Interviewer: The target is a CoA pyrophosphatase from Bacteroidota: MDLSFQKFVSSISARLSNPLPGEQSQLIMAPYNRSRKEEALAKDPSPRKSAVLVLFFHKRSEPHVLLMKRSSYNGTHSAQVSFPGGKVEQTDTDHFYTALREANEEVGVDRDSVEIIGELSELYIPPSRFLVNPVVGIYQNKPTWQLDPREVQEIIELPLSLLLDDSCCKNGEVLASSINQRIKAPYFDVYGHRVWGATAMMLSELKHIINAY

The starting binder is an antibody Fv: VH: DVQLQESGPSLVKPSQTLSLTCSVTGDPDTDAAWSWIRKFPGNRLEYMGYVLSDGSTGYNPSLKSRISITRDTSKNQYYLDLNSVTTEDTATYYCANLRYDYWGQGTLVTVSA VL: DIVLTQSPATLSVTPGNSVSLSCRASQSVYSMLHWYQQKSHESPRLLIKYVKLRESGIPSRFSGSGSGTDFTLSINSVETEDFGMYFCQQVQDGLFTFGGGTKLEIK

Predicted starting complex, target first:
């Protein structure tokens, strides 16, 4: 493992042990009219539970985060960019297990190669009524992926240098599939993909955690 | 505030059926697996099995022919039946929801003539 | 069938000293390994999940390491409240397995 990546891993692990920037950092990238989590949960006290894997890996001499573009066959989130993840199943030990299981199923993440180091702030997604727990992991093997084409159209390997570059943070139109309308929202421009909504909110918190150093 | 309490007989004769009840109070997550685990006198833990919200189950293969785990959703109760017990089934029995690290206090069941 | 073998069965230690507890799996359990503590007259308590991730409220003197088939729970500077049973658990596939346990006792 590259020594600079090892230093990054040590740094991010320490930061995840501290209080997180939380909802304020998420809301910077929220679409218009997003309710605060506490208010939304008062109206939906039994939300659907899910987890995603925020997976760091080393490639081309820098840390990357693993994203994927969902297949057109996935209904409400059709063709959106997201972290690997899905619904918590009753037999999952916890949401950490969910994140690992879904990442393995969707993009072939080798679960033995993932070191779980913490999590980001949980996030309520009104259109799907999911309460999402973002699990943070470090990939300790060569990053090779095997897509399930029924779930995943494309892998997007986001270098941290791009995430931290403010020029990728833009405002513009995105297709809100849940209401079949284009809306104006903040997004990250990642190789021409408009990463918005819950994924952008989680990336915003991650950016703040990394920039605090 | 989820609390789990096991109840049932403390003494069972060989060849009989051991039947235990787990009563759950508070605001439990009924959309999760609920498990039975036992601790033998030598301090070994054995995972026995689980029941899901739809009544489906998974059992430890070593117990599969003798075990039944069921639930009553309206009462938030979970039941263990272990048939044809022997003295080797003497143990402290726990109900648990491992997702949240919820455990009952445990109940000692002795199998003796 | 996955068998978890813990060693030693009993470990006597003077408070303030450090110890390591071993758990070995009969086949790879990847990183799907948890550690539990059970003090006398108490129910088991989760200490560490997924090899290294401490549960909330668990002191930093507890740490985990290993992968695949060989795992270690380390307790740096044992305190009097640490005495009791320690179990490893594999969580690979819905039907879990516990190790035989290590009893940590005062020397």
């Amino acid at each position: 493992m590259d020594l600079s990546f090892q230093k990054f891993v040590s740094s991010i692990s320490a930061r995840l042990s501290n209080p997180l920037p939380g909802e304020q950092s998420q809301l910077i990238m929220a679409p218009y009219n997003r309710s605060r989590k506490e208010e939304a949960l008062a109206k939906d006290p039994s939300p659907r539970k899910s987890a995603v894997l925020v997976l760091f890996f080393h490639k081309r001499s820098e840390p990357h985060v693993l994203l994927m573009k969902r297949s057109s066959y996935n209904g409400t989130h059709s063709a959106q960019v997201s972290f690997p993840g899905g619904k918590v199943e009753q037999t999952d030990t916890d949401h950490f297990y969910t994140a690992l299981r879904e990442a393995n199923e969707e993009v072939g993440v080798d679960r033995d190669s993932v070191e779980i180091i913490g999590e980001l702030s949980e996030l309520y997604i009104p259109p799907s009524r999911f309460l999402v727990n973002p699990v943070v992991g470090i990939y300790q093997n060569k990053p090779t992926w095997q897509l399930d084409p029924r779930e995943v159209q494309e892998i997007i390997e986001l270098p941290l240098s791009l995430l931290l570059d403010d020029s990728c943070c833009k405002n513009g139109e995105v297709l809100a599939s849940s209401i079949n309308q284009r809306i104006k929202a903040p997004y990250f421009d990642v190789y021409g993909h408009r990463v918005w909504g819950a994924t952008a909110m989680m990336l915003s918190e991650l950016k703040h955690i990394i920039n605090a150093y | 505030d989820v609390q789990l309490q096991e109840s049932g007989p403390s003494l069972v004769k060989p060849s009989q059926t051991l039947s235990l009840t787990c009563s759950v109070t508070g605001d439990p997550d009924t959309d999760a697996a609920w498990s039975w685990i036992r601790k033998f006198p030598g301090n070994r833990l054995e995972y026995m099995g689980y029941v899901l919200s739809d009544g489906s189950t998974g059992y430890n293969p070593s117990l599969k022919s003798r075990i039944s785990i069921t639930r009553d959703t309206s009462k938030n109760q979970y039941y263990l039946d272990l048939n044809s017990v022997t003295t080797e089934d003497t143990a402290t029995y726990y109900c648990a929801n491992l997702r949240y690290d919820y455990w009952g206090q445990g109940t000692l069941v002795t199998v003796s003539a | 069938d996955i068998v978890l073998t813990q060693s030693p069965a009993t470990l006597s230690v003077t408070p303030g000293n450090s110890v390591s507890l071993s758990c070995r799996a009969s086949q790879s359990v990847y990183s799907m390994l948890h550690w539990y503590q059970q003090k006398s007259h108490e129910s088991p308590r989760l200490l560490i999940k997924y090899v290294k991730l401490r549960e909330s409220g668990i002191p930093s003197r507890f740490s985990g390491s290993g992968s695949g088939t060989d795992f270690t729970l380390s307790i740096n500077s044992v305190e009097t409240e640490d005495f009791g049973m320690y179990f490893c658990q594999q969580v690979q596939d819905g039907l879990f397995t516990f190790g035989g346990g290590t009893k940590l006792e005062i020397k």

How does it sit?

Designer: Structures and binding effects here are computed, not measured. H: and L: mark the heavy and light chains, each numbered sequentially; unprefixed residues are the target's. The heavy chain grips the loop around Gln90, with H:Arg99 in CDR-H3 hydrogen-bonding to its backbone. The light chain covers helical Phe96, Tyr97 and Leu100, reaching Asp112 and the strand at Glu115 and Ile116.

Interviewer: The first step puts isoleucine in place of L:Tyr30, against Asp112; phenylalanine in place of L:Tyr50, which hydrogen-bonds to Asp94 and Tyr97's backbone; isoleucine in place of L:Val91, grazing Thr93; and valine in place of L:Phe96, against Thr93. Enhancing, neutral or detrimental?

Designer: Strongly detrimental, by prediction, with no reliable pose. Phenylalanine lacks tyrosine's hydrogen-bonding hydroxyl, which may contribute.

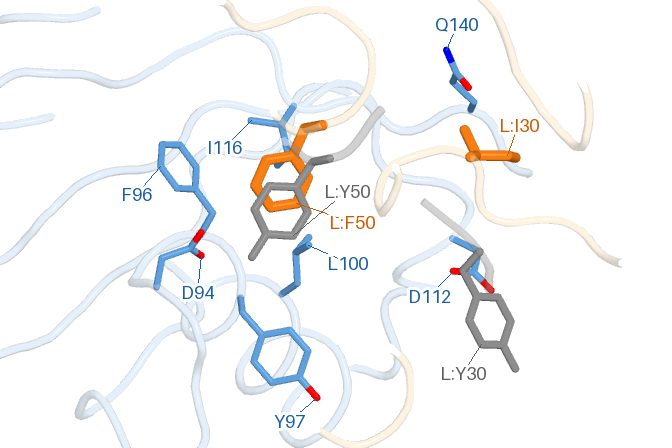
Phenylalanine at L:50 and isoleucine at L:30 near Asp94, Tyr97 and Asp112, with old side chains gray, new ones orange and target residues blue. Each close-up shows one of several predicted models, with close polar atoms joined by dashes; the text follows the consensus of the predictions, so the two can differ.

Interviewer: Next come phenylalanine in place of L:Tyr30; arginine in place of L:Tyr50; glutamine in place of L:Leu53, against Phe96; and arginine in place of L:Gln92, backbone-bonded to Tyr97. What is expected relative to the template, our best design so far?

Designer: Binding is likely much impaired, and the placement is uncertain. Charged and polar groups may suit the hydrophobic patch around Phe96 poorly.

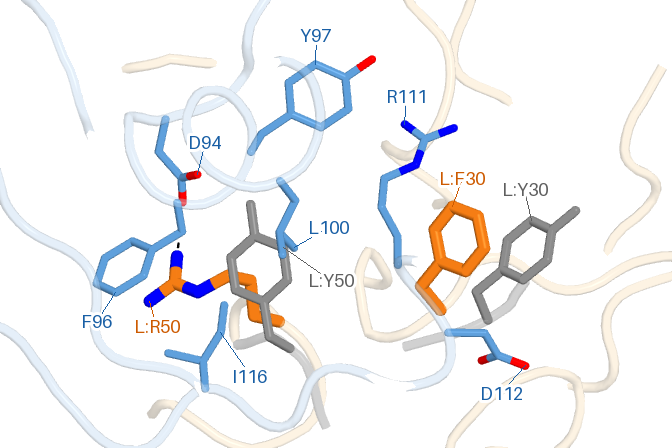
Arginine at L:50 and phenylalanine at L:30 near Phe96, Tyr97 and Asp112.

Interviewer: Take proline in place of H:Ala32, grazing Gln90; phenylalanine in place of H:Tyr50, against Thr91; lysine in place of L:Tyr50; and aspartate in place of L:Val91. Does affinity improve?

Designer: No, predicted affinity is far poorer, without a dependable pose. Burying new charges while losing the L:50 ring could be costly.

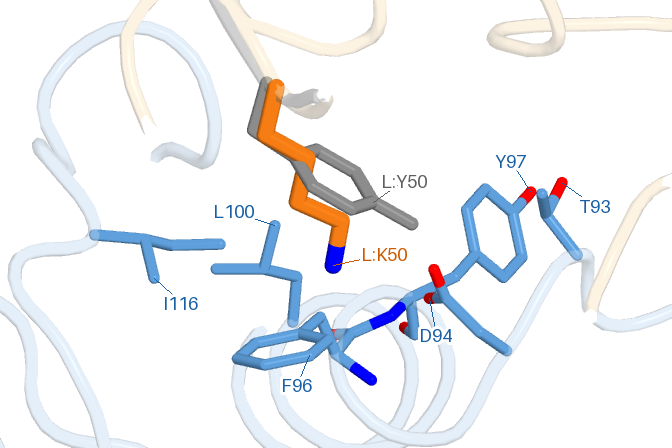
Lysine at L:50, overlaid on the earlier pose, near Asp94, Phe96 and Tyr97.

Interviewer: Now serine in place of H:Ala32; lysine in place of H:Ser53, hydrogen-bonded to Gln90; leucine in place of L:Tyr30; and arginine in place of L:Lys52, salt-bridged to Glu115. Variant and template bind about equally: true or false?

Designer: False; the variant is predicted to bind worse. Arginine keeps the salt bridge and leucine adds contact with Arg111, but H:Lys53 holds Gln90 only through its backbone. Losing serine's side-chain bond may outweigh the gains.

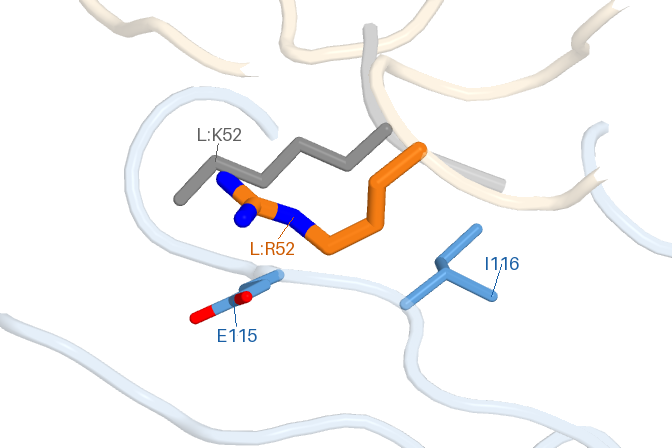
Arginine at L:52 near Glu115 and Ile116.

Interviewer: Consider phenylalanine in place of L:Met32, which touches Tyr97, Leu100 and Arg111; histidine in place of L:Tyr50; alanine in place of L:Val91; and glutamate in place of L:Gln92. How does the favourability of binding change?

Designer: It goes up in the prediction, making this the template. L:Phe32 rests on Tyr97 and Leu100, L:His50 keeps the Asp94 bond and contacts Phe96 and Ile116, and L:Ala91 backbone-bonds to Thr93. L:Glu92 only brushes Tyr97 and Arg111. Smaller residues at L:50 and L:91 may let the light chain settle closer, though no substitution earns credit alone.

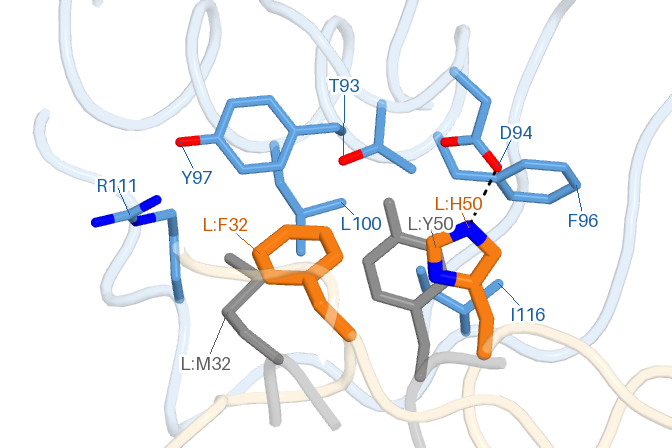
Histidine at L:50 and phenylalanine at L:32 near Asp94, Phe96, Tyr97 and Leu100.

Interviewer: Classify valine in place of H:Leu52 and threonine in place of H:Ser53, both at Gln90; glutamine in place of H:Arg99, bonded to the backbone of Gln90, Asp92 and Thr93; and phenylalanine in place of L:Tyr30, now against Arg111 and Asp112.

Designer: Detrimental, as modelled. Valine and phenylalanine preserve their contacts, but threonine lets go of Gln90 and glutamine merely grazes Asp94. Shorter and neutral, it probably cannot replace arginine's fan of hydrogen-bond donors.

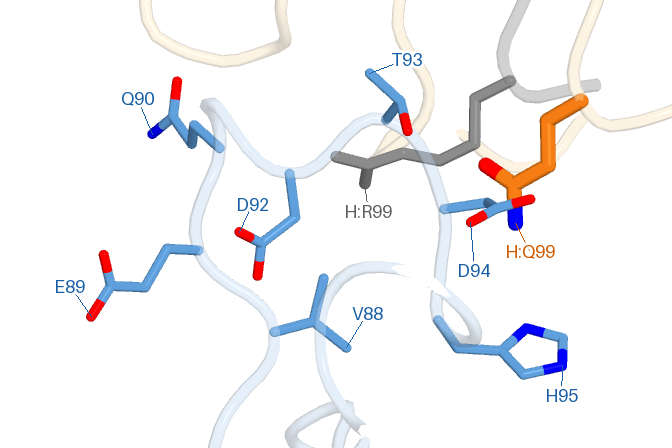
Glutamine at H:99 near Gln90, Asp92 and Asp94.

Interviewer: What is expected from arginine in place of H:Asp29, grazing Lys49; glycine in place of H:Arg99; threonine in place of L:Ser31, against Ile116; and tyrosine in place of L:Phe32?

Designer: Binding is likely far weaker, with no trustworthy pose. Glycine removes the side chain holding the loop, and arginine near Lys49 may add repulsion.

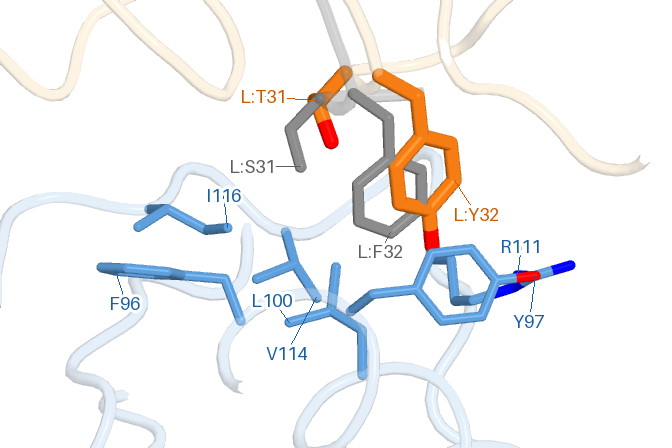
Tyrosine at L:32 and threonine at L:31, overlaid on the earlier pose, near Tyr97, Leu100 and Ile116.

Interviewer: Is affinity better with arginine in place of H:Ala32, now out of contact; phenylalanine in place of L:His50; tyrosine in place of L:Lys52; and glutamine in place of L:Ala91?

Designer: No, computed affinity is much poorer and the pose unresolved. Plausibly, these side chains cannot sustain the Asp94 hydrogen bond or the Glu115 salt bridge.

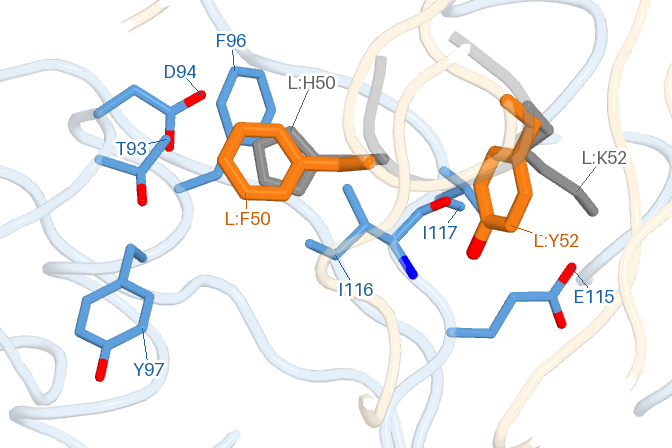
Phenylalanine at L:50 and tyrosine at L:52, overlaid on the earlier pose, near Asp94 and Glu115.

Interviewer: Take glycine in place of H:Ala32; tyrosine in place of H:Arg99; asparagine in place of L:Ser28, bonded to Asp112; and tyrosine in place of L:Leu53, against Phe96 and Ile116 through Gly118. I claim binding is about equal.

Designer: False; it is predicted to be far worse, with no convincing placement. A rigid ring seems a poor stand-in for arginine among backbone carbonyls.

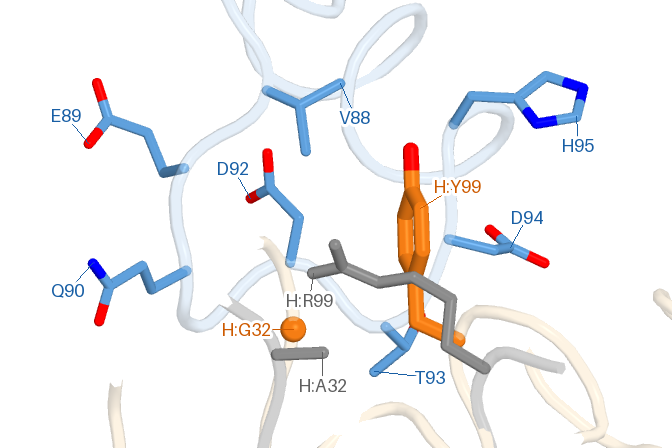
Tyrosine at H:99 and glycine at H:32 near Gln90, Asp92 and Thr93.

Interviewer: How is favourability affected by histidine in place of H:Asp31, grazing Gln90; valine in place of L:Phe32; arginine in place of L:Lys52; and leucine in place of L:Phe96?

Designer: It falls sharply in the model. The salt bridge survives and heavy-chain contact with Thr91 returns, but valine misses Leu100 and leucine leaves Thr93. Thinner coverage of the helix is a likely contributor.

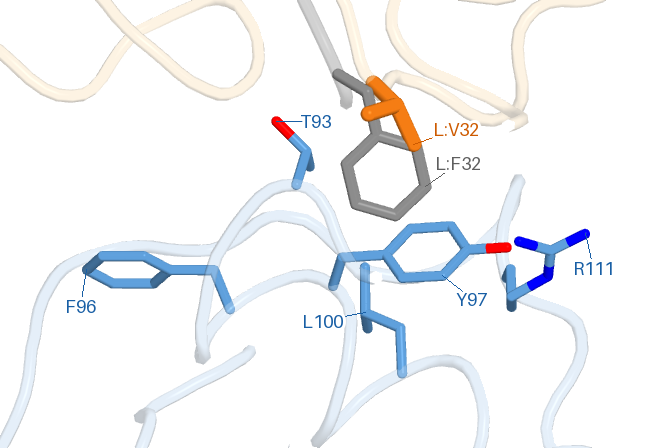
Valine at L:32 near Tyr97 and Leu100.

Interviewer: Now leucine in place of H:Arg99, alanine in place of L:Phe32, and proline in place of L:Leu53. Enhancing, neutral or detrimental?

Designer: Severely detrimental, by prediction, and no credible pose emerges. Leucine's side chain cannot hydrogen-bond to the loop, while alanine and proline probably leave hydrophobic surface uncovered.

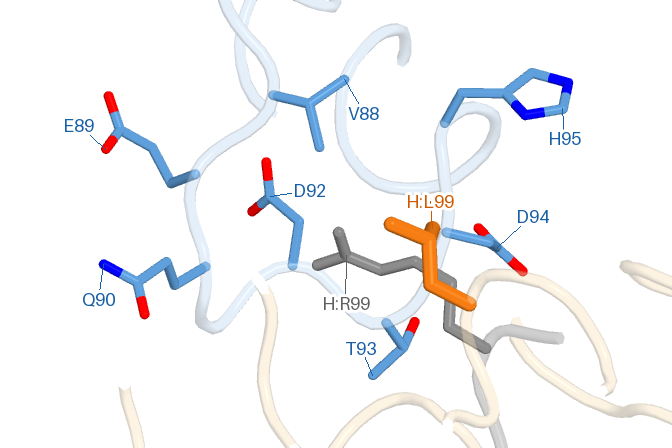
Leucine at H:99 near Gln90, Asp92 and Thr93.

Interviewer: What should we expect from leucine in place of L:Tyr30, tyrosine in place of L:His50, and glutamine in place of L:Glu92, which brushes Tyr97 and Arg111?

Designer: Binding is likely greatly impaired. The restored tyrosine and glutamine regain their hydrogen bonds to Tyr97, while L:Leu30 misses Arg111 and L:Ala91 no longer nestles against Thr93. These contacts hardly explain so large a drop.

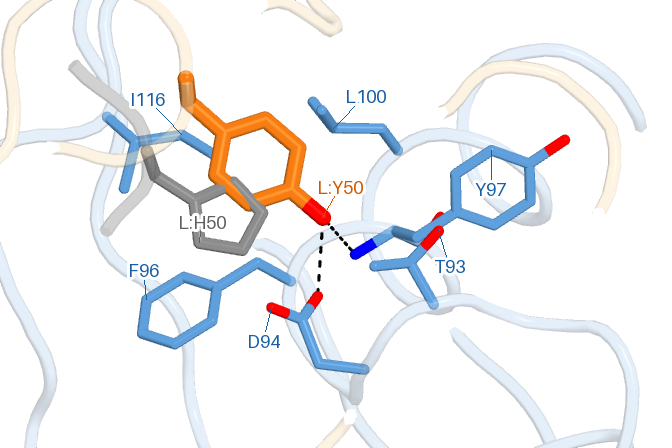
Tyrosine at L:50 near Asp94, Phe96 and Tyr97.

Interviewer: Take isoleucine in place of H:Leu98, asparagine in place of H:Asp101 and arginine in place of L:Val29, all without steady contacts, plus glycine in place of L:Tyr30. Better affinity?

Designer: Yes, predicted affinity is better, and this becomes the template. L:Arg29 and L:Gly30 only skim Asp112, and L:Ser28 loses its bond there, while H:Tyr50 and H:Leu52 regain Thr91. The contacts give no clear explanation; added positive charge may suit this acidic surface.

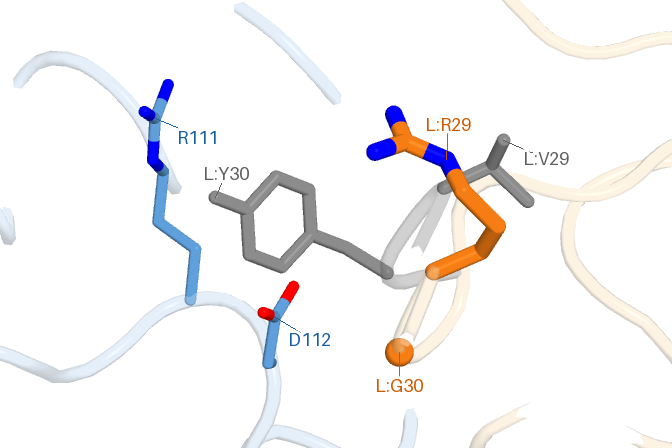
Glycine at L:30 and arginine at L:29 near Arg111 and Asp112.

Interviewer: Next are serine in place of L:Gly30, isoleucine in place of L:Phe32, tyrosine in place of L:His50, and methionine in place of L:Phe96. Equal binding: true or false?

Designer: False; modelled binding is worse. Serine bonds to Asp112's backbone, isoleucine keeps Tyr97 and Leu100, and tyrosine bonds to Tyr97, while methionine leaves Thr93. L:Ser31 also loses its hydrogen bonds to the backbone of Val114 and Ile116, which may be the greater cost.

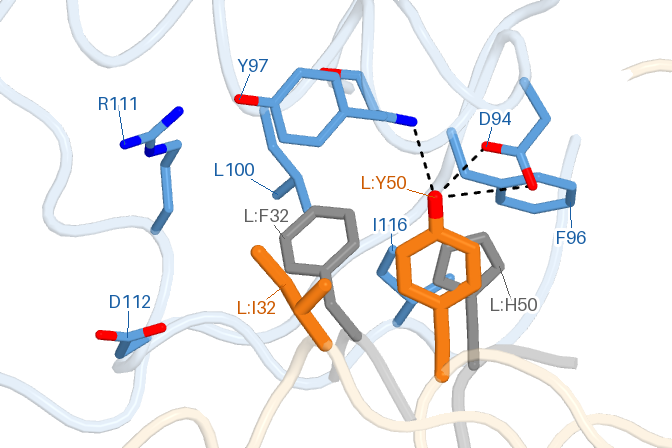
Tyrosine at L:50 and isoleucine at L:32 near Asp94, Tyr97 and Leu100.

Interviewer: What happens to favourability with serine in place of H:Pro28 and lysine in place of H:Ser56, neither steadily touching the target, and proline in place of L:Phe96, against Thr93?

Designer: It is predicted to rise, so these substitutions stay. None of the new residues makes steady contact. Elsewhere, H:Asp29 salt-bridges to Lys49 and H:Arg99 regains Asp94, although L:Glu92 nears the like-charged Asp112. The benefit is probably indirect, perhaps through loop shape.

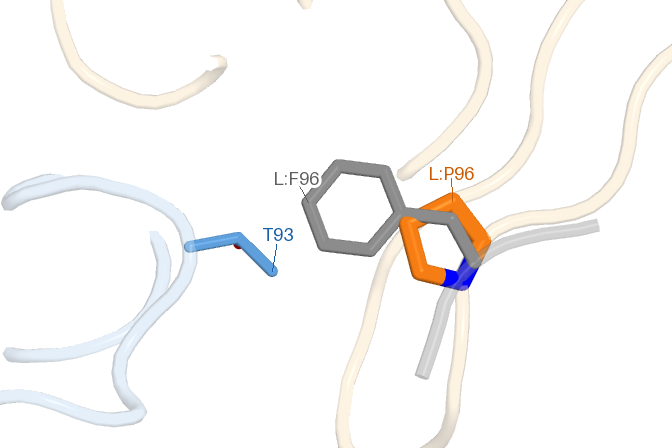
Proline at L:96 near Thr93.

Interviewer: Which design is best overall?

Designer: That one, predicted to bind far better than the start, with a confidently modelled interface: VH: DVQLQESGPSLVKPSQTLSLTCSVTGDSDTDAAWSWIRKFPGNRLEYMGYVLSDGKTGYNPSLKSRISITRDTSKNQYYLDLNSVTTEDTATYYCANIRYNYWGQGTLVTVSA VL: DIVLTQSPATLSVTPGNSVSLSCRASQSRGSFLHWYQQKSHESPRLLIKHVKLRESGIPSRFSGSGSGTDFTLSINSVETEDFGMYFCQQAEDGLPTFGGGTKLEIK

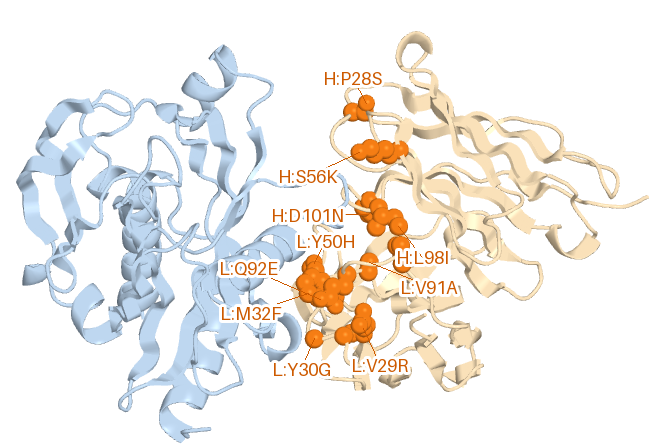
The final complex, target pale blue and binder pale orange, with side chains that differ from the start as orange spheres.

Interviewer: So what does this target want?

Designer: The predictions favor a polar grip on the Gln90 loop: arginine at H:99 for its backbone and serine at H:53 for Gln90 itself, with H:Tyr50 and H:Leu52 against Thr91. On the helix, they favor phenylalanine at L:32, leucine at L:53, and histidine at L:50, a compact ring that can hydrogen-bond to Asp94. Small side chains suit L:31, along the strand, and L:91, against Thr93. Complementary charges line the rim: H:Asp29 with Lys49, L:Lys52 with Glu115, and L:Glu92 and L:Asp93 with Arg111. The rings at L:30 and L:96 appear dispensable.

The predictions argue against replacing H:Arg99 or H:Ser53, shrinking L:Phe32, or putting phenylalanine or a long charged side chain at L:50. Because substitutions always come in groups here, each preference remains an inference.